A tyrosine on a helix of 30S ribosomal protein S20 from Lactobacillus sat amid the site examined here, with leucines, a valine and an isoleucine nearby and charged residues toward the edges. The starting design, a 64-residue minibinder, laid three helices against this helix and the following one. Nothing here was measured, and every structure and effect is a prediction.

Target sequence: MAQSKEEHRIKNREAMRRKRAALREAAANGNKDAQETIKNYNARQNSLMNNKRKELIAKAKAGDKDAQEKLKAQRAKNALSLVYSYIKNKASLDELDELEFLAKNRLSYLEK

Starting binder: SGFDAAIAFLEEAATHPSLSPGARAPFALAVPLLRELESGRDPRSGARFFFELVREMRRRRRRS

The two are predicted to dock like this:
Amino acid sequence: MAQSKEEHRIKNREAMRRKRAALREAAANGNKDAQETIKNYNARQNSLMNNKRKELIAKAKAGDKDAQEKLKAQRAKNALSLVYSYIKNKASLDELDELEFLAKNRLSYLEK
Amino acid sequence: SGFDAAIAFLEEAATHPSLSPGARAPFALAVPLLRELESGRDPRSGARFFFELVREMRRRRRRS
Repeated sequence: MAQSKEEHRIKNREAMRRKRAALREAAANGNKDAQETIKNYNARQNSLMNNKRKELIAKAKAGDKDAQEKLKAQRAKNALSLVYSYIKNKASLDELDELEFLAKNRLSYLEK
Repeated sequence: SGFDAAIAFLEEAATHPSLSPGARAPFALAVPLLRELESGRDPRSGARFFFELVREMRRRRRRS
């Protein structure tokens, strides 16, 4: 029985998923080569994302309304991400108590 | 609305004297950017989401 091109592509995709999972596990266990490979992959992905953002900015400057709305949403999402990161990673217990109180007060105005 | 209540929470946190300047800064940055959105349909920007997030992080930090 000969495999189709579709079957080859599926098996290759699954093999790549296993390879990536093994790479992440090795890096988590301290393997320096695995850590460097992941670092290089992430750097390449960041470069691709930066190019897409530059293109979006150029379209928005040229008057593209869809690009302008996407850029507004992206800026707001990034700002919210900083708020989430502070709450998750940096806020002290005393600061979390204050933030919880403030959020509860605003929630009570909605009657739930 | 839940979006309006979330903006009010962020504004209050951005100026609250019991929070450090480092704590206030990200809230202050977020307020004008969220107001530029014509619709706050993201459920993760609602006041309930912030309340539940802060409660969960407080619980986790007490355990550590």

Each mutant was made from the template, meaning the best design up to that point, and compared with it. Residues numbered up to 64 below are the binder's, and all higher numbers are the target's.

For predicted binding to the target, Phe9Arg was harmful. Phe9, on the binder's first helix, had rested against Leu99, Leu102, Ala103 and Arg106, and with arginine there the binder could not be placed reliably. A positive charge probably suited neither the nonpolar patch nor the neighbouring Arg106.

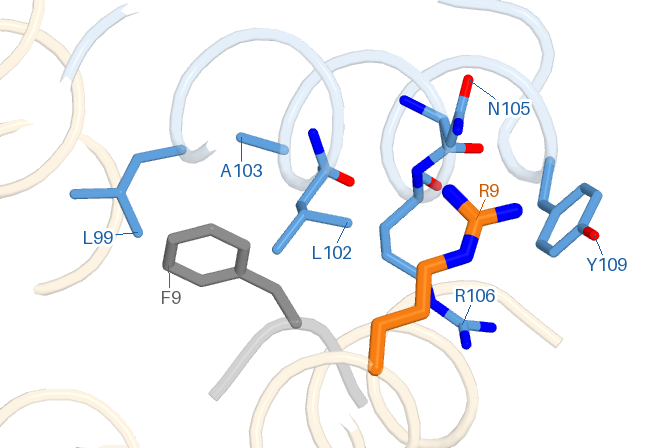
Phe9Arg laid onto the template's pose near Leu99, Leu102, Ala103 and Arg106, with the old side chain gray, the new one orange and target residues blue. In every panel, a dashed line is a polar contact in that particular model; the description keeps to bonds found in a majority of the models.

With Ala13Leu/Arg44Trp, the binder was expected to bind worse. Ala13 on the first helix had only grazed Leu99 and Leu102, while Arg44, in the loop before the third helix, made a backbone hydrogen bond to Tyr84. No dependable complex emerged, so crowding by either new side chain remained only a possibility.

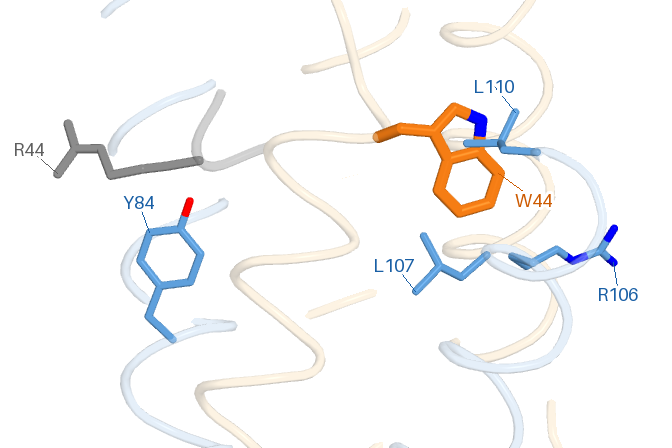
Arg44Trp laid onto the template's pose, with Tyr84, Arg106, Leu107 and Leu110.

After Leu37Asp, the binder was predicted to bind much more tightly. Leu37, just past the second helix, had touched Lys72, Ala73 and Ala76. Aspartate kept the alanine contacts, and Ser45 now reached Leu80. An acid plausibly suited a stretch bearing Lys72, Arg75 and Lys77, although Asp37 formed no salt bridge and the contacts did not account for so large a gain. This mutant became the template.

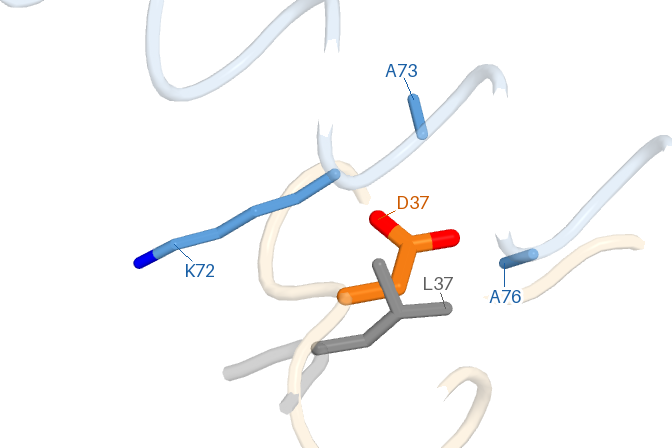
Leu37Asp beside Lys72, Ala73 and Ala76.

Per the model, Ser1Leu probably impaired recognition of the target. Both side chains at the binder's N-terminus merely brushed Leu110, so the added hydrocarbon found nothing new to cover. A distant contact between Arg61 and Leu96 disappeared, but the cause of the decline was unclear.

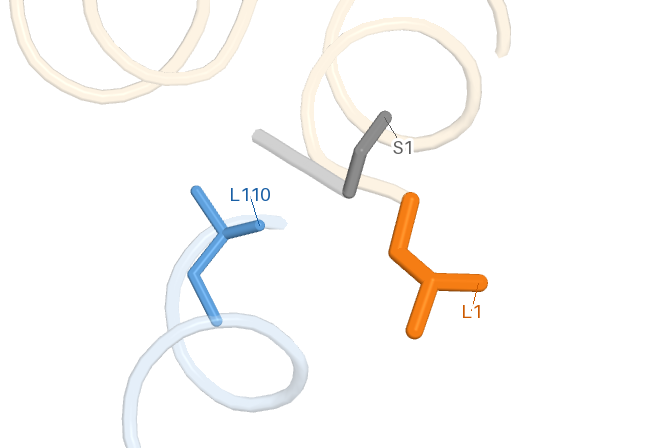
Ser1Leu near Leu110.

For modelled binding, Leu34Glu/Met57Ile was very harmful. Leu34 on the second helix had covered Leu80, and Met57 on the third had lain across Ile87, Lys88 and Leu96. The mutant had no trustworthy placement. A charge against Leu80 could have been responsible, as could a shorter, branched residue in place of the flexible methionine.

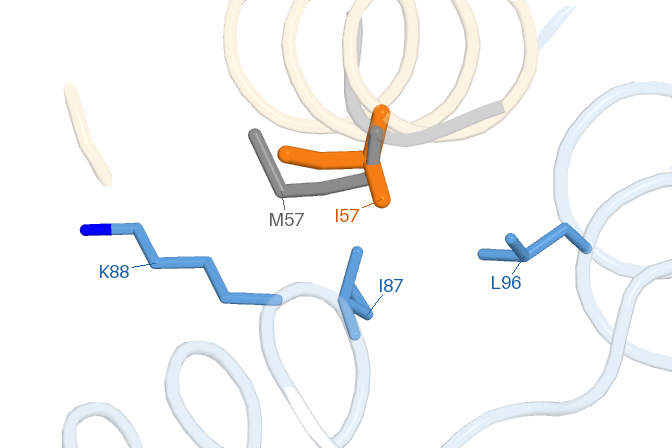
Met57Ile with Ile87, Lys88 and Leu96.

Once Glu36Gln/Phe50Leu was made, the binder was predicted to bind less well. Position 36, on the second helix, was marginal before and after. On the third helix, Phe50 had spanned Leu80, Val83 and Tyr84, whereas leucine reached only Tyr84. Leu10 picked up Val83, but Ser45 left Leu80. Poorer coverage of that nonpolar patch may have mattered, as may the loss of an acid near Lys72 and Arg75.

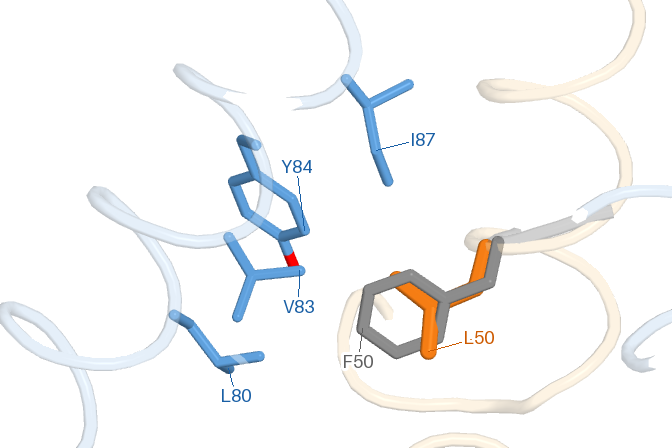
Phe50Leu with Leu80, Val83, Tyr84 and Ile87.

After Ala13Lys/Ala23Met/Leu53Ser, the modelled binder likely bound far more loosely. Ala13 had been on the fringe of Leu99 and Leu102, Ala23 on the second helix had met Tyr86, and Leu53 on the third had contacted Tyr84, Ile87 and Lys88. The complex was too uncertain to interpret. Serine presumably left Tyr84 and Ile87 poorly covered, but either enlarged alanine position could also have interfered.

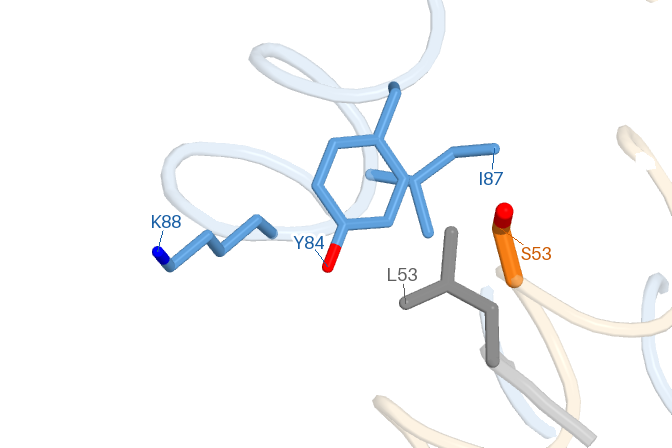
Leu53Ser with Tyr84, Ile87 and Lys88.

Per the model, Leu29Asp/Leu53Phe/Arg55Lys probably left recognition intact. Leu29 on the second helix had hardly reached Leu82, and aspartate made no lasting contact. Phe53 took over leucine's partners, Tyr84, Ile87 and Lys88, while Lys55 on the third helix stayed against Glu100 as arginine had. The main contacts thus kept their chemical character, and the template was unchanged.

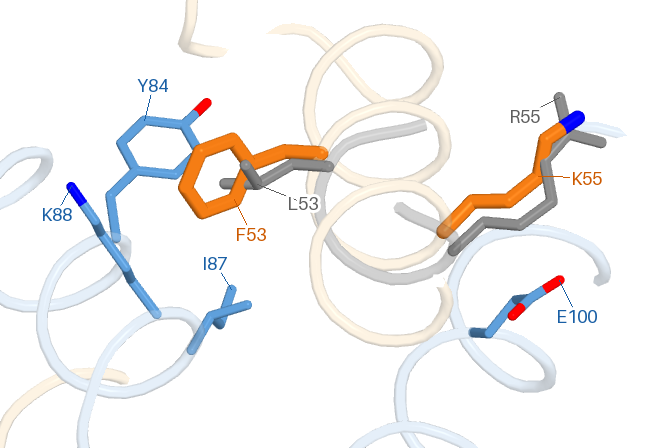
Leu53Phe and Arg55Lys with Tyr84, Ile87, Lys88 and Glu100.

For predicted binding, Phe9Ile/Phe51Trp/Arg61Ser was severely harmful. Phe9 had covered Leu99, Leu102 and Ala103, and Phe51 on the third helix had nestled among Glu100, Ala103, Lys104 and Leu107. Near that helix's end, Arg61 had hydrogen-bonded to the backbone of Lys88 and Ala91, a reach serine lacks. With three well-connected positions altered and no credible bound arrangement, the loss could not be pinned on any one.

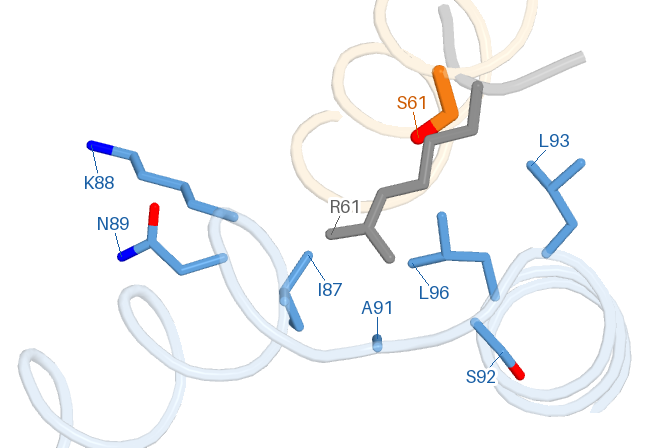
Arg61Ser near Lys88, Ala91, Leu93 and Leu96.

With Ser20Leu, the binder was expected to bind worse. Ser20, in the loop between the first two helices, had hydrogen-bonded to Glu95 through both backbone and side chain. Leucine kept only the backbone bond, and a new contact between Phe27 and Tyr86 did not compensate. The hydroxyl therefore seemed a useful partner for the target's carboxylate.

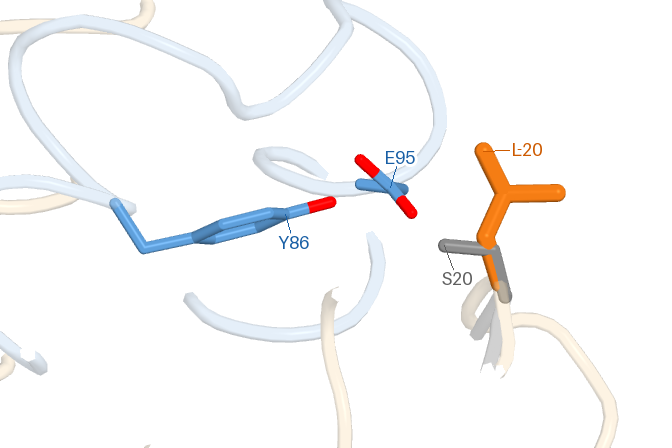
Ser20Leu beside Tyr86 and Glu95.

After Glu12Pro, predicted binding was much looser. Glu12 on the first helix had leaned on Leu102 and formed a salt bridge with Arg106. Proline still touched Arg106 but lost both of those interactions, and Ala5 came away from Arg106 and Leu110 as Ala8 shifted its contacts. Besides removing the charge, proline probably distorted the helix, since it has no backbone NH to donate.

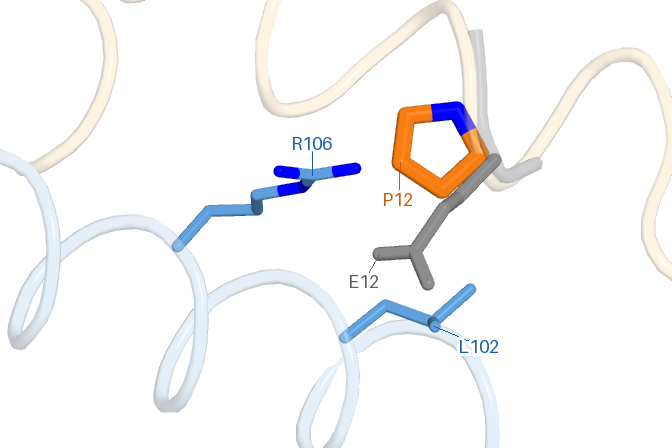
Glu12Pro with Leu102 and Arg106.

Per the model, His16Ser/Ser18Arg/Leu53Phe probably enhanced recognition. In the first loop, Ser16 preserved histidine's hydrogen bond to Glu98 while giving up Leu102. Ser18 had scarcely met Glu98, but Arg18 lay against it and formed a salt bridge. Phe53 stayed on Tyr84 and Ile87, though not Lys88. Since Leu53Phe had already appeared in a neutral mutant, the new charge pair was a plausible source of the gain, but it was not tested alone. All three mutations entered the template.

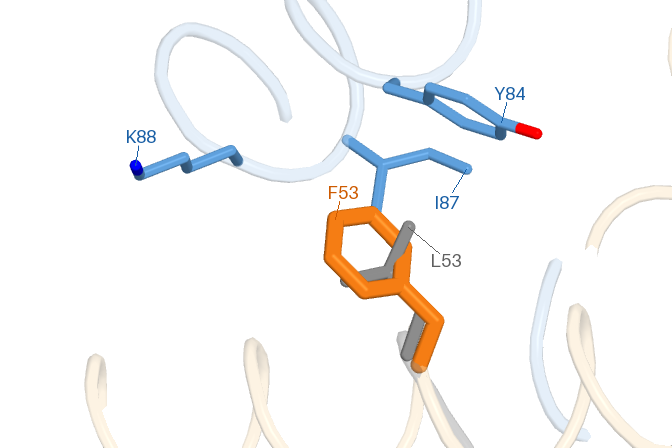
Leu53Phe with Tyr84, Ile87 and Lys88.

For modelled binding to the target, Leu10Phe/Phe50Ser was beneficial. Leu10 on the first helix had only skimmed Val83, whereas Phe10 reached both Leu80 and Val83. Phe50, by then touching only Tyr84, gave way to a serine that hydrogen-bonded to it. New hydrogen bonds also joined Ser20 to Tyr86 and Arg44 to the Lys77 backbone, and Asp42 met Leu80. The mutations may have been complementary, with a ring at position 10 covering the patch that Phe50Leu had earlier left. Both were carried forward.

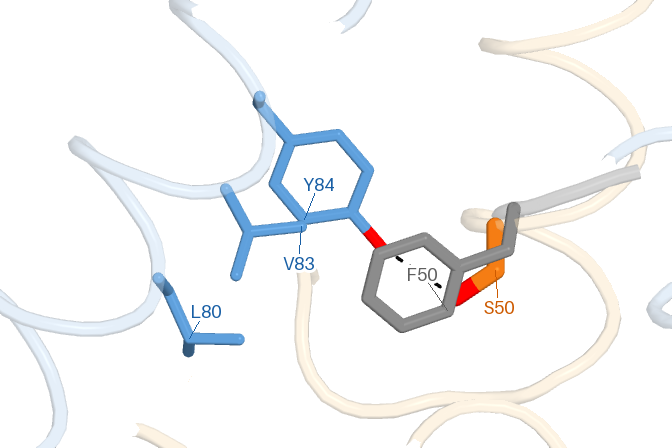
Phe50Ser with Leu80, Val83 and Tyr84.

When Ser50Thr/Phe51Leu/Arg55Phe was made, the binder was predicted to bind far worse. Thr50 touched Ala103 and Leu107 instead of bonding to Tyr84. Leu51 retained only Leu107 from the ring's broad footprint, and Phe55 lost the contact with Glu100. The third helix thus gave up both polar and nonpolar interactions, any of which could have contributed.

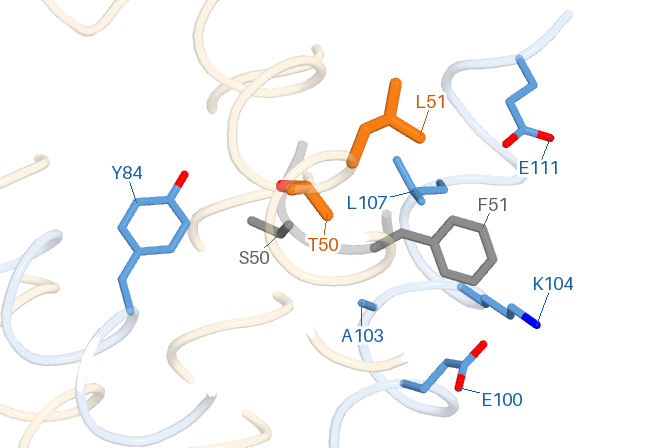
Phe51Leu and Ser50Thr with Tyr84, Glu100, Ala103, Lys104 and Leu107.

After Phe53Ile/Arg55Phe, the modelled binder likely bound more loosely. Phe53 had contacted Tyr84, Ile87 and Lys88, but isoleucine held only Tyr84, and Phe55 again failed to engage Glu100. The binder settled differently, with Glu52 bonding to Tyr84 and Phe27 leaving Ile87. Exposure of Ile87 and removal of a positive charge beside Glu100 were both reasonable explanations.

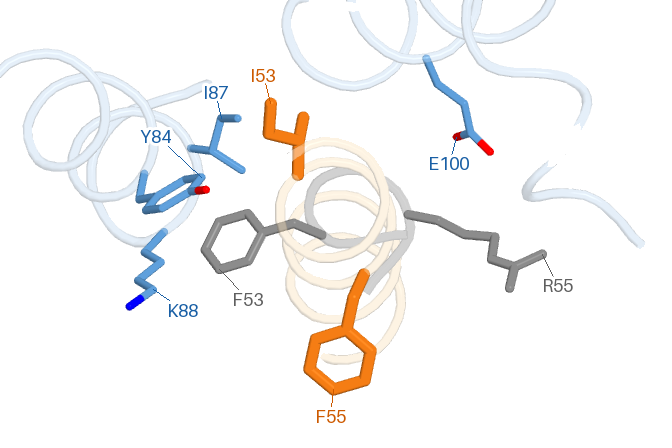
Phe53Ile and Arg55Phe with Tyr84, Ile87, Lys88 and Glu100.

Per the model, Phe49Ser probably impaired recognition. Phe49, early in the third helix, had rested on Tyr84, while serine made no persistent contact. In the preceding loop, Asp42 and Arg44 both lost Leu80, and Arg44 lost its bond to the Lys77 backbone. The ring apparently both covered the tyrosine and helped to position that loop.

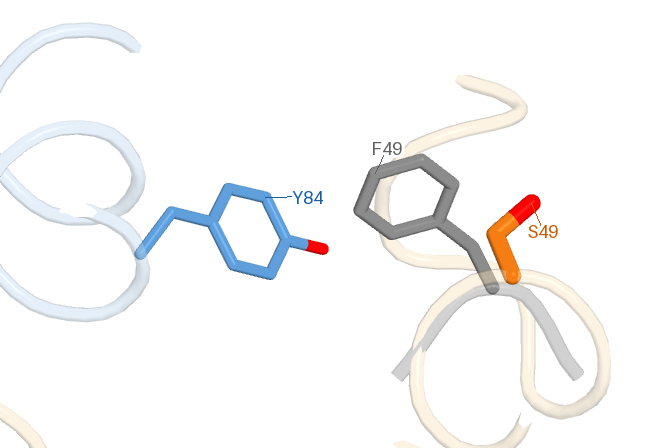
Phe49Ser beside Tyr84.

For predicted binding, Phe10Leu/Asp37Ser was harmful. Leu10 kept Val83 but fell short of Leu80. Asp37 had lain against Lys72, Ala73 and Ala76, whereas serine kept only Lys72 and hydrogen-bonded to Glu69. Ala5 and Phe9 also lost Arg106. The result fitted a preference for the ring at position 10, the acid at position 37, or both.

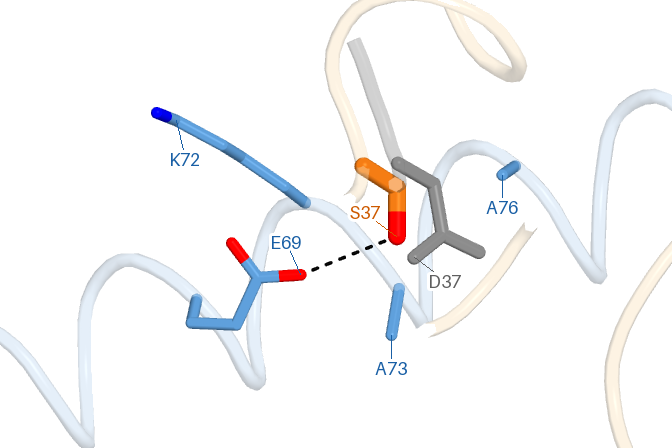
Asp37Ser with Glu69, Lys72, Ala73 and Ala76.

With Ala8Tyr/Met57Leu/Arg61Val, the binder was expected to bind much worse. Tyr8 on the first helix touched only Arg106, as alanine had, and neighbouring Ala5 lost Arg106 and Leu110. Leu57 kept Ile87 but not Lys88. Val61 kept Leu96 but lost Leu93 and the hydrogen bonds to the backbone of Lys88 and Ala91. Those bonds may have secured the end of the third helix, although their share of the loss was not isolated.

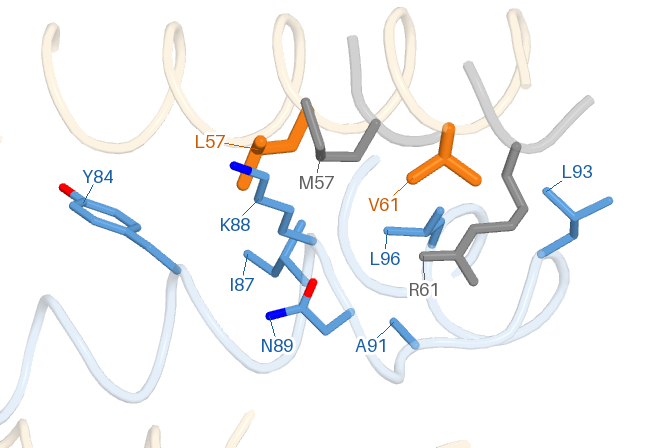
Arg61Val and Met57Leu with Ile87, Lys88, Ala91, Leu93 and Leu96.

After Ala5Ser/Leu34Met/Asp42Ser, the binder was predicted to bind about as before. Ala5 on the first helix had met Arg106 and Leu110, while serine only glanced off Leu110. Met34 covered Leu80 as leucine had, and Ser42 let go of it. Hydrogen bonds from Ser20 to Tyr86 and from Arg44 to the Lys77 backbone also vanished, suggesting that these were dispensable here. The template was retained.

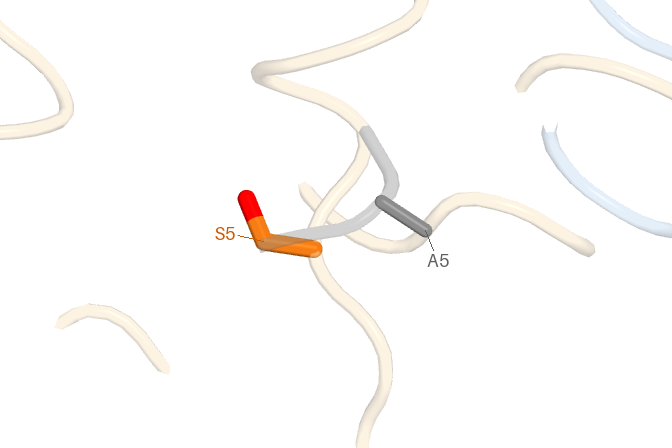
Ala5Ser, with the template laid onto the mutant's pose and no target residue close enough to be drawn.

The best design combined Leu10Phe/His16Ser/Ser18Arg/Leu37Asp/Phe50Ser/Leu53Phe. Its modelled interface was confident, and it was predicted to bind far better than the starting design.

Final binder: SGFDAAIAFFEEAATSPRLSPGARAPFALAVPLLREDESGRDPRSGARFSFEFVREMRRRRRRS

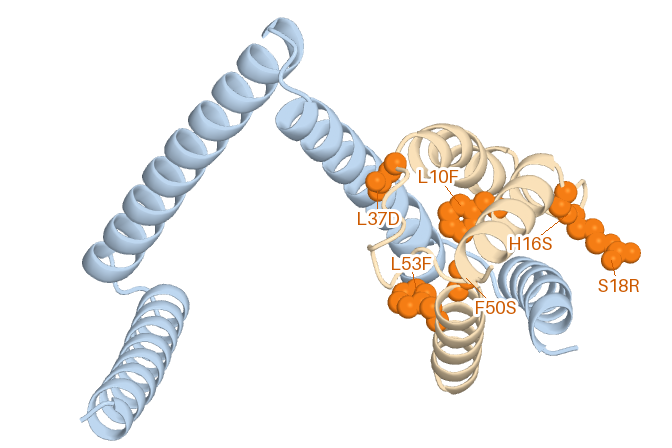
The whole final complex, with the target pale blue, the binder pale orange and side chains that differ from the start as orange spheres.

The predictions favored large nonpolar side chains over the middle of the site. Phe9 covered Leu99, Leu102 and Ala103, Phe10 covered Leu80 and Val83, and Phe51 covered Ala103 and Leu107. Tyr84 was best served by Phe49, with leucine or phenylalanine at position 53 extending to Ile87, and by Ser50 when Phe10 was present. Leucine or methionine suited position 34, and designs keeping Met57 fared better than those replacing it. Phe27 and Val54 also lay in this core but were never varied.

Around the edges, the predictions favored complementary polar groups: Asp37 near the basic stretch around Lys72, Glu12 against Arg106, Arg18 against Glu98, Ser20 against Glu95, arginine or lysine at position 55 beside Glu100, and Arg61 reaching the backbone of Lys88 and Ala91. They disfavored arginine at position 9, proline at 12, serine at 49 and leucine at 1 or 20. On the weaker evidence of combined mutations, they also argued against a charge at position 34, replacing Phe51, shortening Arg61, serine or isoleucine at 53, phenylalanine at 55, and enlarging the alanines at 8, 13 and 23.